# Mutating a minibinder against an MmcQ/YjbR family protein

The starting design was a helical minibinder of 66 residues that lay with its first helix against an MmcQ/YjbR family DNA-binding protein from Pseudomonadota. Every structure and every effect on binding described here was computed rather than measured.

Target sequence: MTGGGRYPPVMLTPDDVRRIALGQPEAYEADHHGMPSFRVGKKIFCTIHQDQPRAMLKLDPEDQRNLCEADPGVIEAVAGYWGANGSTFVWFEKVEAGRFADLMWMAWAQVAPKRLVALASTRIYKGG

Starting design: MTPEELDEYIAKRNTIRRIQRILIQKFGINPKKNPKIIQKAVDKALKEGLKEQEDIIKIAEEVVKE

Structure prediction before any mutation:
Amino acid sequence: MTGGGRYPPVMLTPDDVRRIALGQPEAYEADHHGMPSFRVGKKIFCTIHQDQPRAMLKLDPEDQRNLCEADPGVIEAVAGYWGANGSTFVWFEKVEAGRFADLMWMAWAQVAPKRLVALASTRIYKGG
Amino acid sequence: MTPEELDEYIAKRNTIRRIQRILIQKFGINPKKNPKIIQKAVDKALKEGLKEQEDIIKIAEEVVKE
Repeated sequence: MTGGGRYPPVMLTPDDVRRIALGQPEAYEADHHGMPSFRVGKKIFCTIHQDQPRAMLKLDPEDQRNLCEADPGVIEAVAGYWGANGSTFVWFEKVEAGRFADLMWMAWAQVAPKRLVALASTRIYKGG
Repeated sequence: MTPEELDEYIAKRNTIRRIQRILIQKFGINPKKNPKIIQKAVDKALKEGLKEQEDIIKIAEEVVKE
């Protein structure tokens, strides 16, 4: 009943995370200190960690707090200053694909220009 | 929190953001000055279980017409 460490039947891989991140409107990949990073408007919304199956998502601190409380051990704040500003680890092997995609959108929308978020919330977002 | 409650939280927060941006950009409506409009649109979207972009736009349009 303490299922925080349970894995979905199909686990996400780093390549899956990359595909989901790059599927966000105007997202692009760039190097961030040797880690893959995913950006929109020059702001980072996601990085993929190389040595562990976790991604960093940049979330609003209120959402970060609520999500970390809801799914501890799967969603956790980055330590220190970075975590206080919304940097959030997600252990993506423990997250179903649909939920992870929704979390990715949440992170993208947090940093994306407001006009682009509105367009992505209209007809154009399917154009990827 | 149950898995279903977690998904509902994420859906609610994302729906709020989508509707806010549509109201501002497409209809020129400031959500801070019109809190009831956004609340009504969000409530309707969540009640109908809508996650698709086209459904969210349709709901925002309906709420604005009211």

Early in helix 1, the binder's Leu6 and Ile10 rested against the target's Arg99 and its neighbours, and the binder's Asp7 formed a salt bridge with that arginine. Binder residues Tyr9, Arg13 and Arg17 gathered around the target's Asp63, while Asn14 and Arg18 of the binder met the target's Trp105. Farther along, the binder's Arg21 and Gln25 lay against the target helix spanning Lys114 to Ala118. From helix 3, the binder's Gln53 reached the target's C-terminal tail.

## Round 1: I10Y

The mutation I10Y was predicted to be severely deleterious. The binder's Ile10 had nestled among target residues Leu67, Arg99, Asp102, Leu103 and Met106, and with tyrosine there the complex could not be modelled reliably. The aromatic ring was probably too large for this mostly nonpolar pocket. The starting design remained the incumbent, the best design so far.

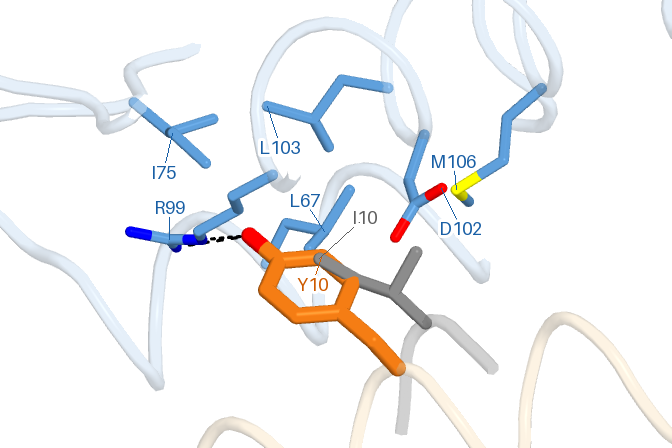
I10Y, with the old side chain in gray, the new one in orange and target residues, including Leu67, Leu103 and Met106, in blue. Here and below, any dashes link polar atoms that lie close in one sampled model; the description keeps to bonds found in a majority of the models.

## Round 2: Y9M

With Y9M, computed binding went down sharply. The binder's Tyr9 had hydrogen-bonded to the target's Asp63 and Asn66 and leaned on its Leu67. Methionine still touched these residues and reached the target's Met106, but made neither hydrogen bond. The binder also shifted, losing contacts that included its Asp7 salt bridge to the target's Arg99. The tyrosine may therefore have helped to hold the helix in register, and it was kept.

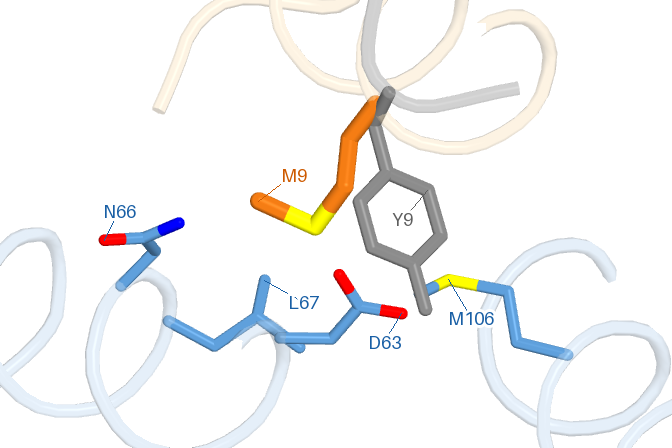
Y9M beside target Asp63, Asn66, Leu67 and Met106, with the old binder laid onto the new pose.

## Round 3: L6Y

L6Y was predicted to be highly damaging and was discarded. Like leucine, the tyrosine lay against the target's Asp71 and Arg99. It also hydrogen-bonded to that aspartate and reached the target's Leu67 and Ile75, while the binder's Arg13 gained a salt bridge to the target's Asp60. These contacts did not explain the loss, a reminder that touching more of a target need not mean fitting it better.

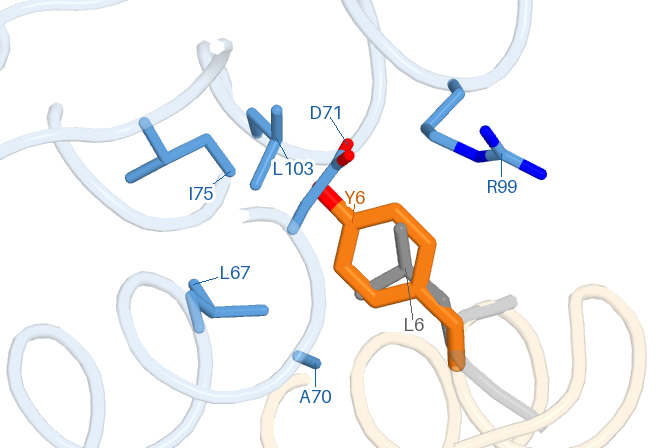
L6Y among target residues including Leu67, Asp71, Ile75 and Arg99.

## Round 4: R21M

R21M was predicted to be beneficial. Both side chains lay against the target's Lys114, Val117 and Ala118, but methionine plausibly suited the nonpolar surface better and avoided placing a positive charge beside the lysine. Elsewhere, the binder's Arg17 exchanged its salt bridge with the target's Asp63 for a hydrogen bond to the target backbone at Ala109, and the binder's Gln25 gained contact with the target's Lys114. This variant became the incumbent.

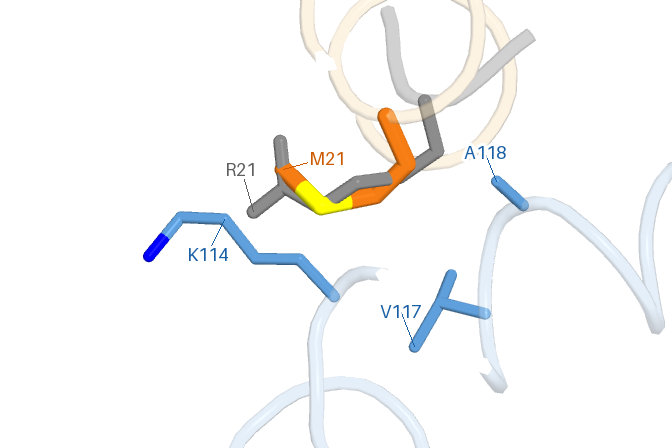
R21M with target Lys114, Val117 and Ala118.

## Round 5: Y9E

Computed binding fell steeply with Y9E, and the incumbent stood. No dependable arrangement of the two chains emerged. Glutamate removed the ring that had rested on the target's Leu67 and would have brought a negative charge close to the target's Glu62 and Asp63, so lost packing and repulsion were both likely causes.

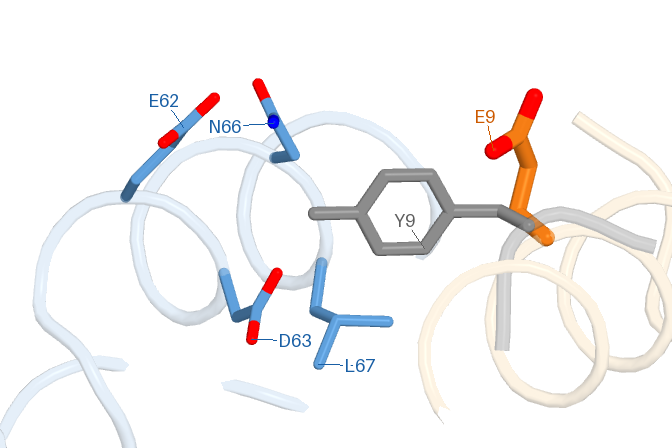
Y9E laid onto the earlier pose, near target Glu62, Asp63, Asn66 and Leu67.

## Round 6: R18L

With R18L, computed binding went up. Leucine preserved the contact that arginine had made with the target's Trp105, and a compact, uncharged side chain may have been easier to bury there. The binder also engaged more of the target's tail: its Asp7 formed a salt bridge with Arg123, its Lys12 touched Tyr125, and its Thr15 hydrogen-bonded to the backbone of that tyrosine. R18L was carried forward with R21M.

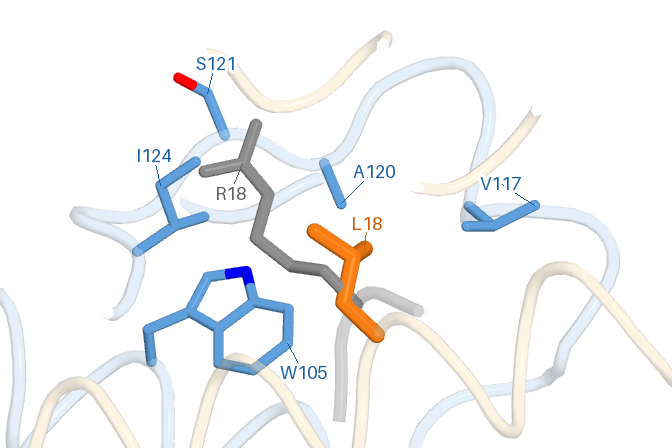
R18L with target Trp105, Val117, Ala120, Ser121 and Ile124.

## Round 7: R13V

R13V was predicted to be strongly deleterious and was not retained. In the middle of helix 1, the binder's Arg13 had formed salt bridges with the target's Glu62 and Asp63 and lain against its Met106. Valine offered neither the charge nor the reach, which probably explained why the variant could not be placed with confidence.

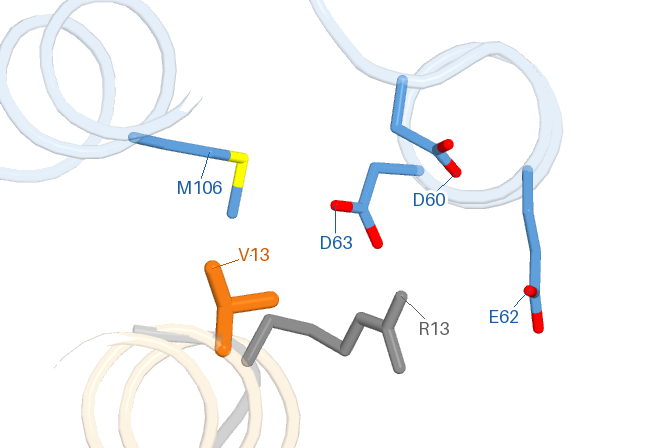
R13V superimposed on the earlier pose, with target Asp60, Glu62, Asp63 and Met106.

## Round 8: R13A

R13A sent computed binding far down and left the incumbent unchanged. The binder's placement was again uncertain. Alanine favours helices whereas valine does not, so the shared result pointed to the loss of arginine's contacts with the acidic patch more than to a weakened helix.

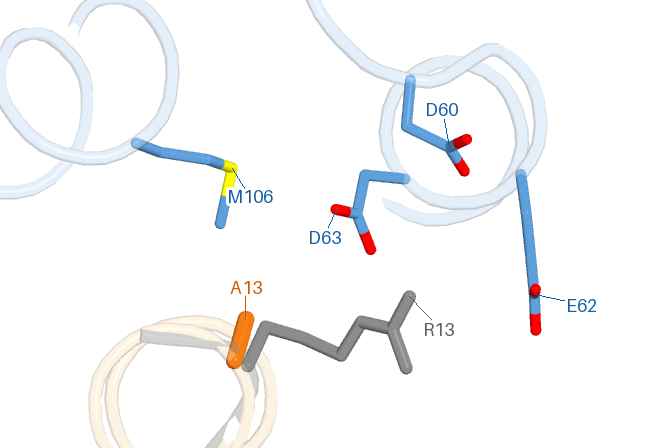
R13A superimposed on the earlier pose, with target Asp60, Glu62, Asp63 and Met106.

## Round 9: P3E

P3E, at the start of helix 1, was predicted to be advantageous. Proline had met the target's Arg99 only through a backbone hydrogen bond, whereas glutamate formed salt bridges with both Arg6 and Arg99 of the target. Charge complementarity was the likely benefit, although the binder's Gln53 also gained contact with the target's Ile124, and the binder's Glu8 lost contact with the target's Tyr125. The incumbent now carried P3E, R18L and R21M.

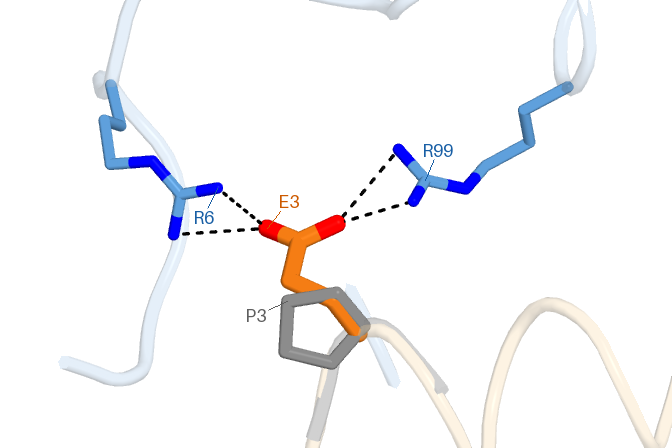
P3E with target Arg6 and Arg99.

## Round 10: L18I

Computed binding went down with L18I, so leucine stayed. In the incumbent, the binder's Leu18 only grazed the target's Trp105, Val117, Ala118, Ala120, Thr122 and Ile124. Isoleucine sat more firmly on the tryptophan, and the binder's Glu8 gained packing and a hydrogen bond with the target's Tyr125. The contacts did not account for the decline, though isoleucine's lower helix propensity may have contributed.

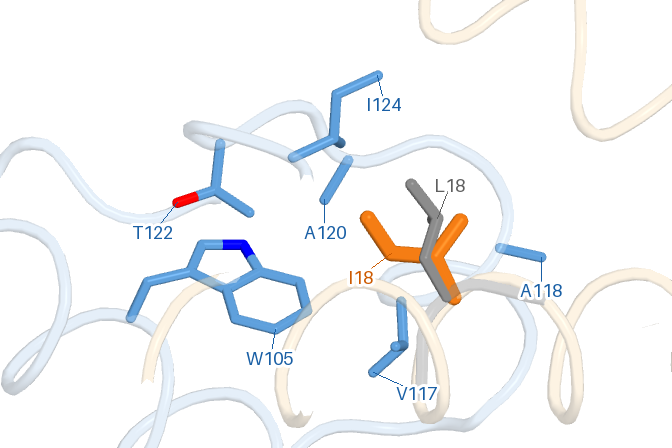
L18I among target residues including Trp105, Val117, Ala118 and Ile124.

## Round 11: E3D

E3D was predicted to be roughly neutral. Aspartate kept the salt bridges to the target's Arg6 and Arg99 and also rested against the latter, suggesting that negative charge mattered more here than side-chain length. The incumbent kept its glutamate.

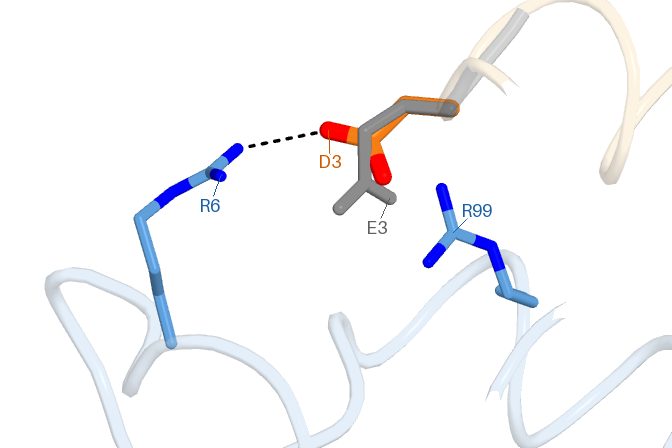
E3D with target Arg6 and Arg99.

## Round 12: Q25V

Q25V, near the end of helix 1, was predicted to be very damaging and was dropped. Glutamine had lain across the target's Lys114, Arg115 and Ala118, and the valine variant yielded no trustworthy complex. A short side chain branched at its β-carbon may have been unable to span that surface.

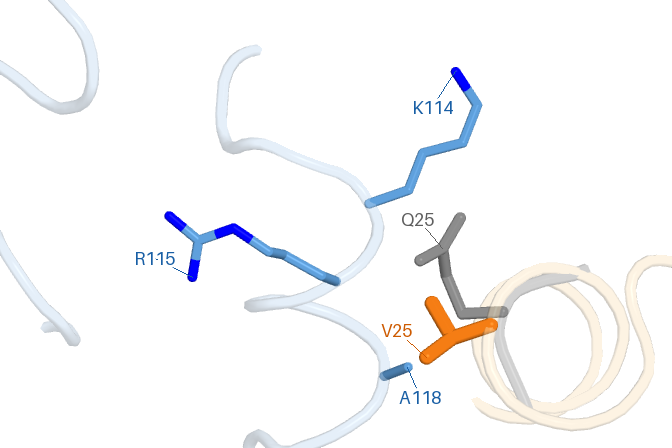
Q25V laid onto the earlier pose, beside target Lys114, Arg115 and Ala118.

## Round 13: L6I

A large drop in computed binding followed L6I, and the incumbent held. Leucine had fitted against the target's Asp71 and Arg99, but its isomer left the binding mode unresolved. Because the two residues share size and nonpolar character, the position appeared sensitive to shape.

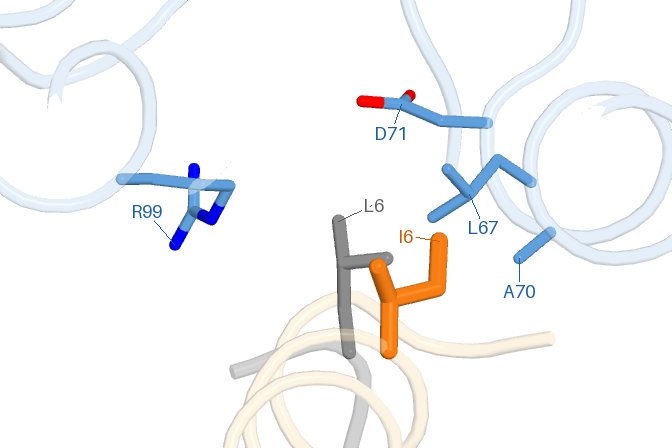
L6I laid onto the earlier pose, beside target Leu67, Ala70, Asp71 and Arg99.

## Round 14: K47E

K47E, in helix 2, was predicted to be deleterious and was not adopted. Lysine and glutamate alike only brushed the target's last residue, Gly128, so the contacts offered no explanation for the effect of this charge reversal.

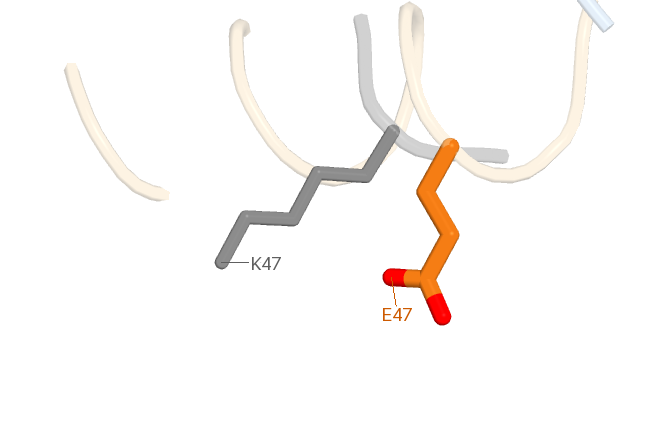
K47E, with no target residue near enough to be drawn.

## Round 15: M21N

M21N lowered computed binding, and methionine was retained. Asparagine touched the same target residues, Lys114, Val117 and Ala118, while the binder's Glu8 gained contact with the target's Tyr125. Together with round 4, this suggested that the site preferred a nonpolar side chain to either a positive or a small polar one.

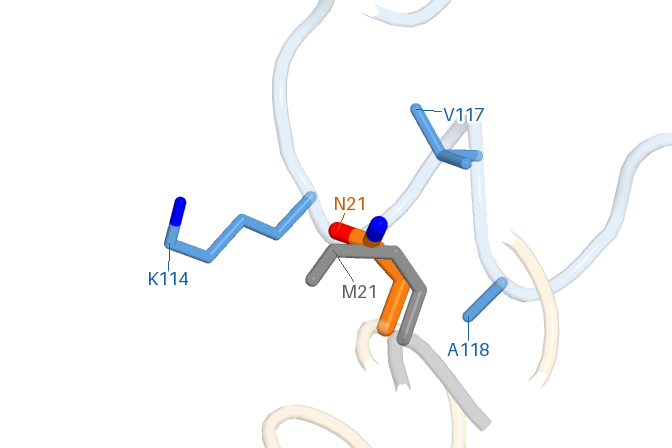
M21N with target Lys114, Val117 and Ala118.

## Round 16: L6R

L6R was predicted to be severely damaging, leaving the incumbent in place. Arginine could in principle have paired with the target's Asp71, but it would also have approached the target's Arg99, and no credible complex was obtained. As tyrosine and isoleucine had also fared badly, loss of leucine's particular fit was the simplest reading.

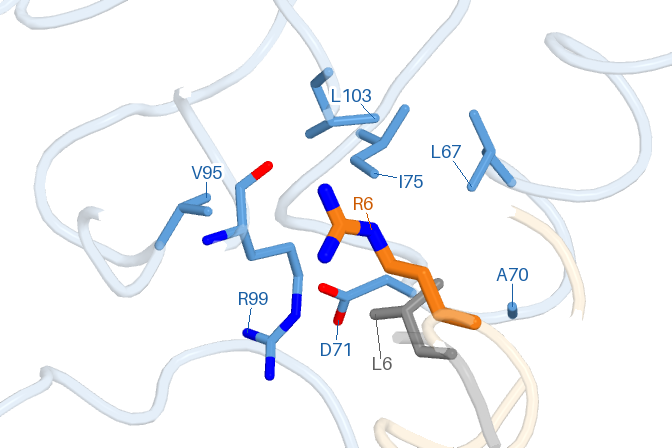
L6R superimposed on the earlier pose, among target residues including Leu67, Asp71 and Arg99.

## Round 17: I10R

With I10R, computed binding went down greatly, and the mutation was rejected. The variant had no well-defined position on the target. A long, charged side chain probably could not be accommodated where isoleucine had met the target's Leu67, Leu103 and Met106, in keeping with the result for bulky tyrosine.

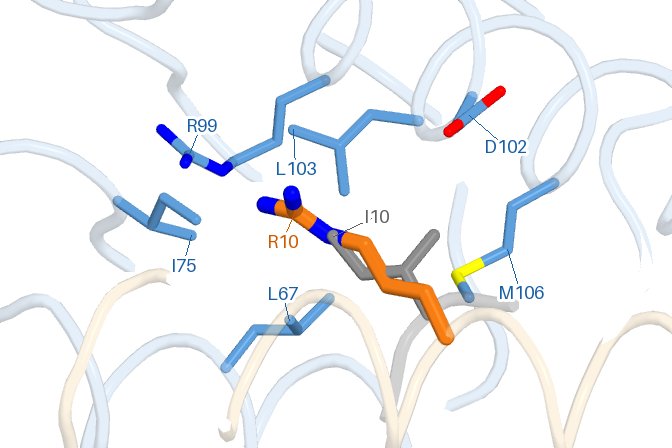
I10R superimposed on the earlier pose, among target residues including Leu67, Arg99, Leu103 and Met106.

## The final design and the target's preferences

The best design was the incumbent from round 9, which combined P3E, R18L and R21M. Its interface was modelled with confidence, and its predicted binding was far better than that of the start.

Final design: MTEEELDEYIAKRNTIRLIQMILIQKFGINPKKNPKIIQKAVDKALKEGLKEQEDIIKIAEEVVKE

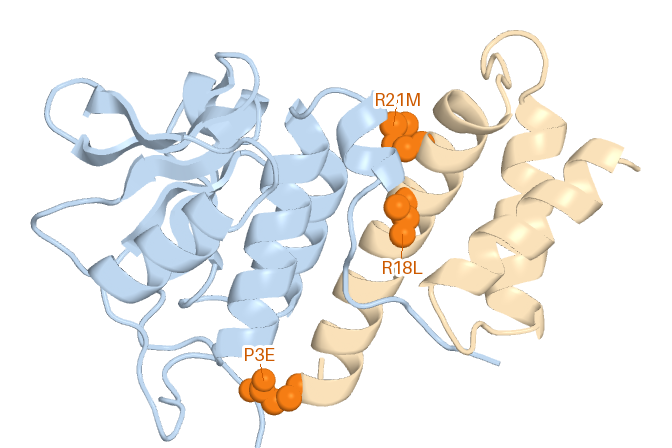
The whole final complex, with the target in pale blue, the binder in pale orange and side chains that differ from the start as orange spheres.

The predictions favoured a binder anchored through helix 1, where every replacement tried at Leu6, Tyr9, Ile10, Arg13 or Gln25 was very costly. At binder positions 6 and 10, they favoured closely fitting aliphatic side chains, leucine and isoleucine respectively. Position 9 was best served by a ring able to hydrogen-bond to the target's Asp63 and Asn66, position 13 by a long positive side chain facing the target's Glu62 and Asp63, and position 25 by glutamine rather than valine.

Around these anchors, the predictions favoured an acidic residue at binder position 3 facing the target's Arg6 and Arg99, leucine at 18 near the target's Trp105, and methionine at 21 against the target's Val117 and Ala118. They argued against bulky or charged residues at binder positions 6 and 10, methionine or glutamate at 9, short side chains at 13, arginine or asparagine at 21 and glutamate at 47. Even the conservative exchange of leucine for isoleucine was predicted to weaken binding, at both 6 and 18.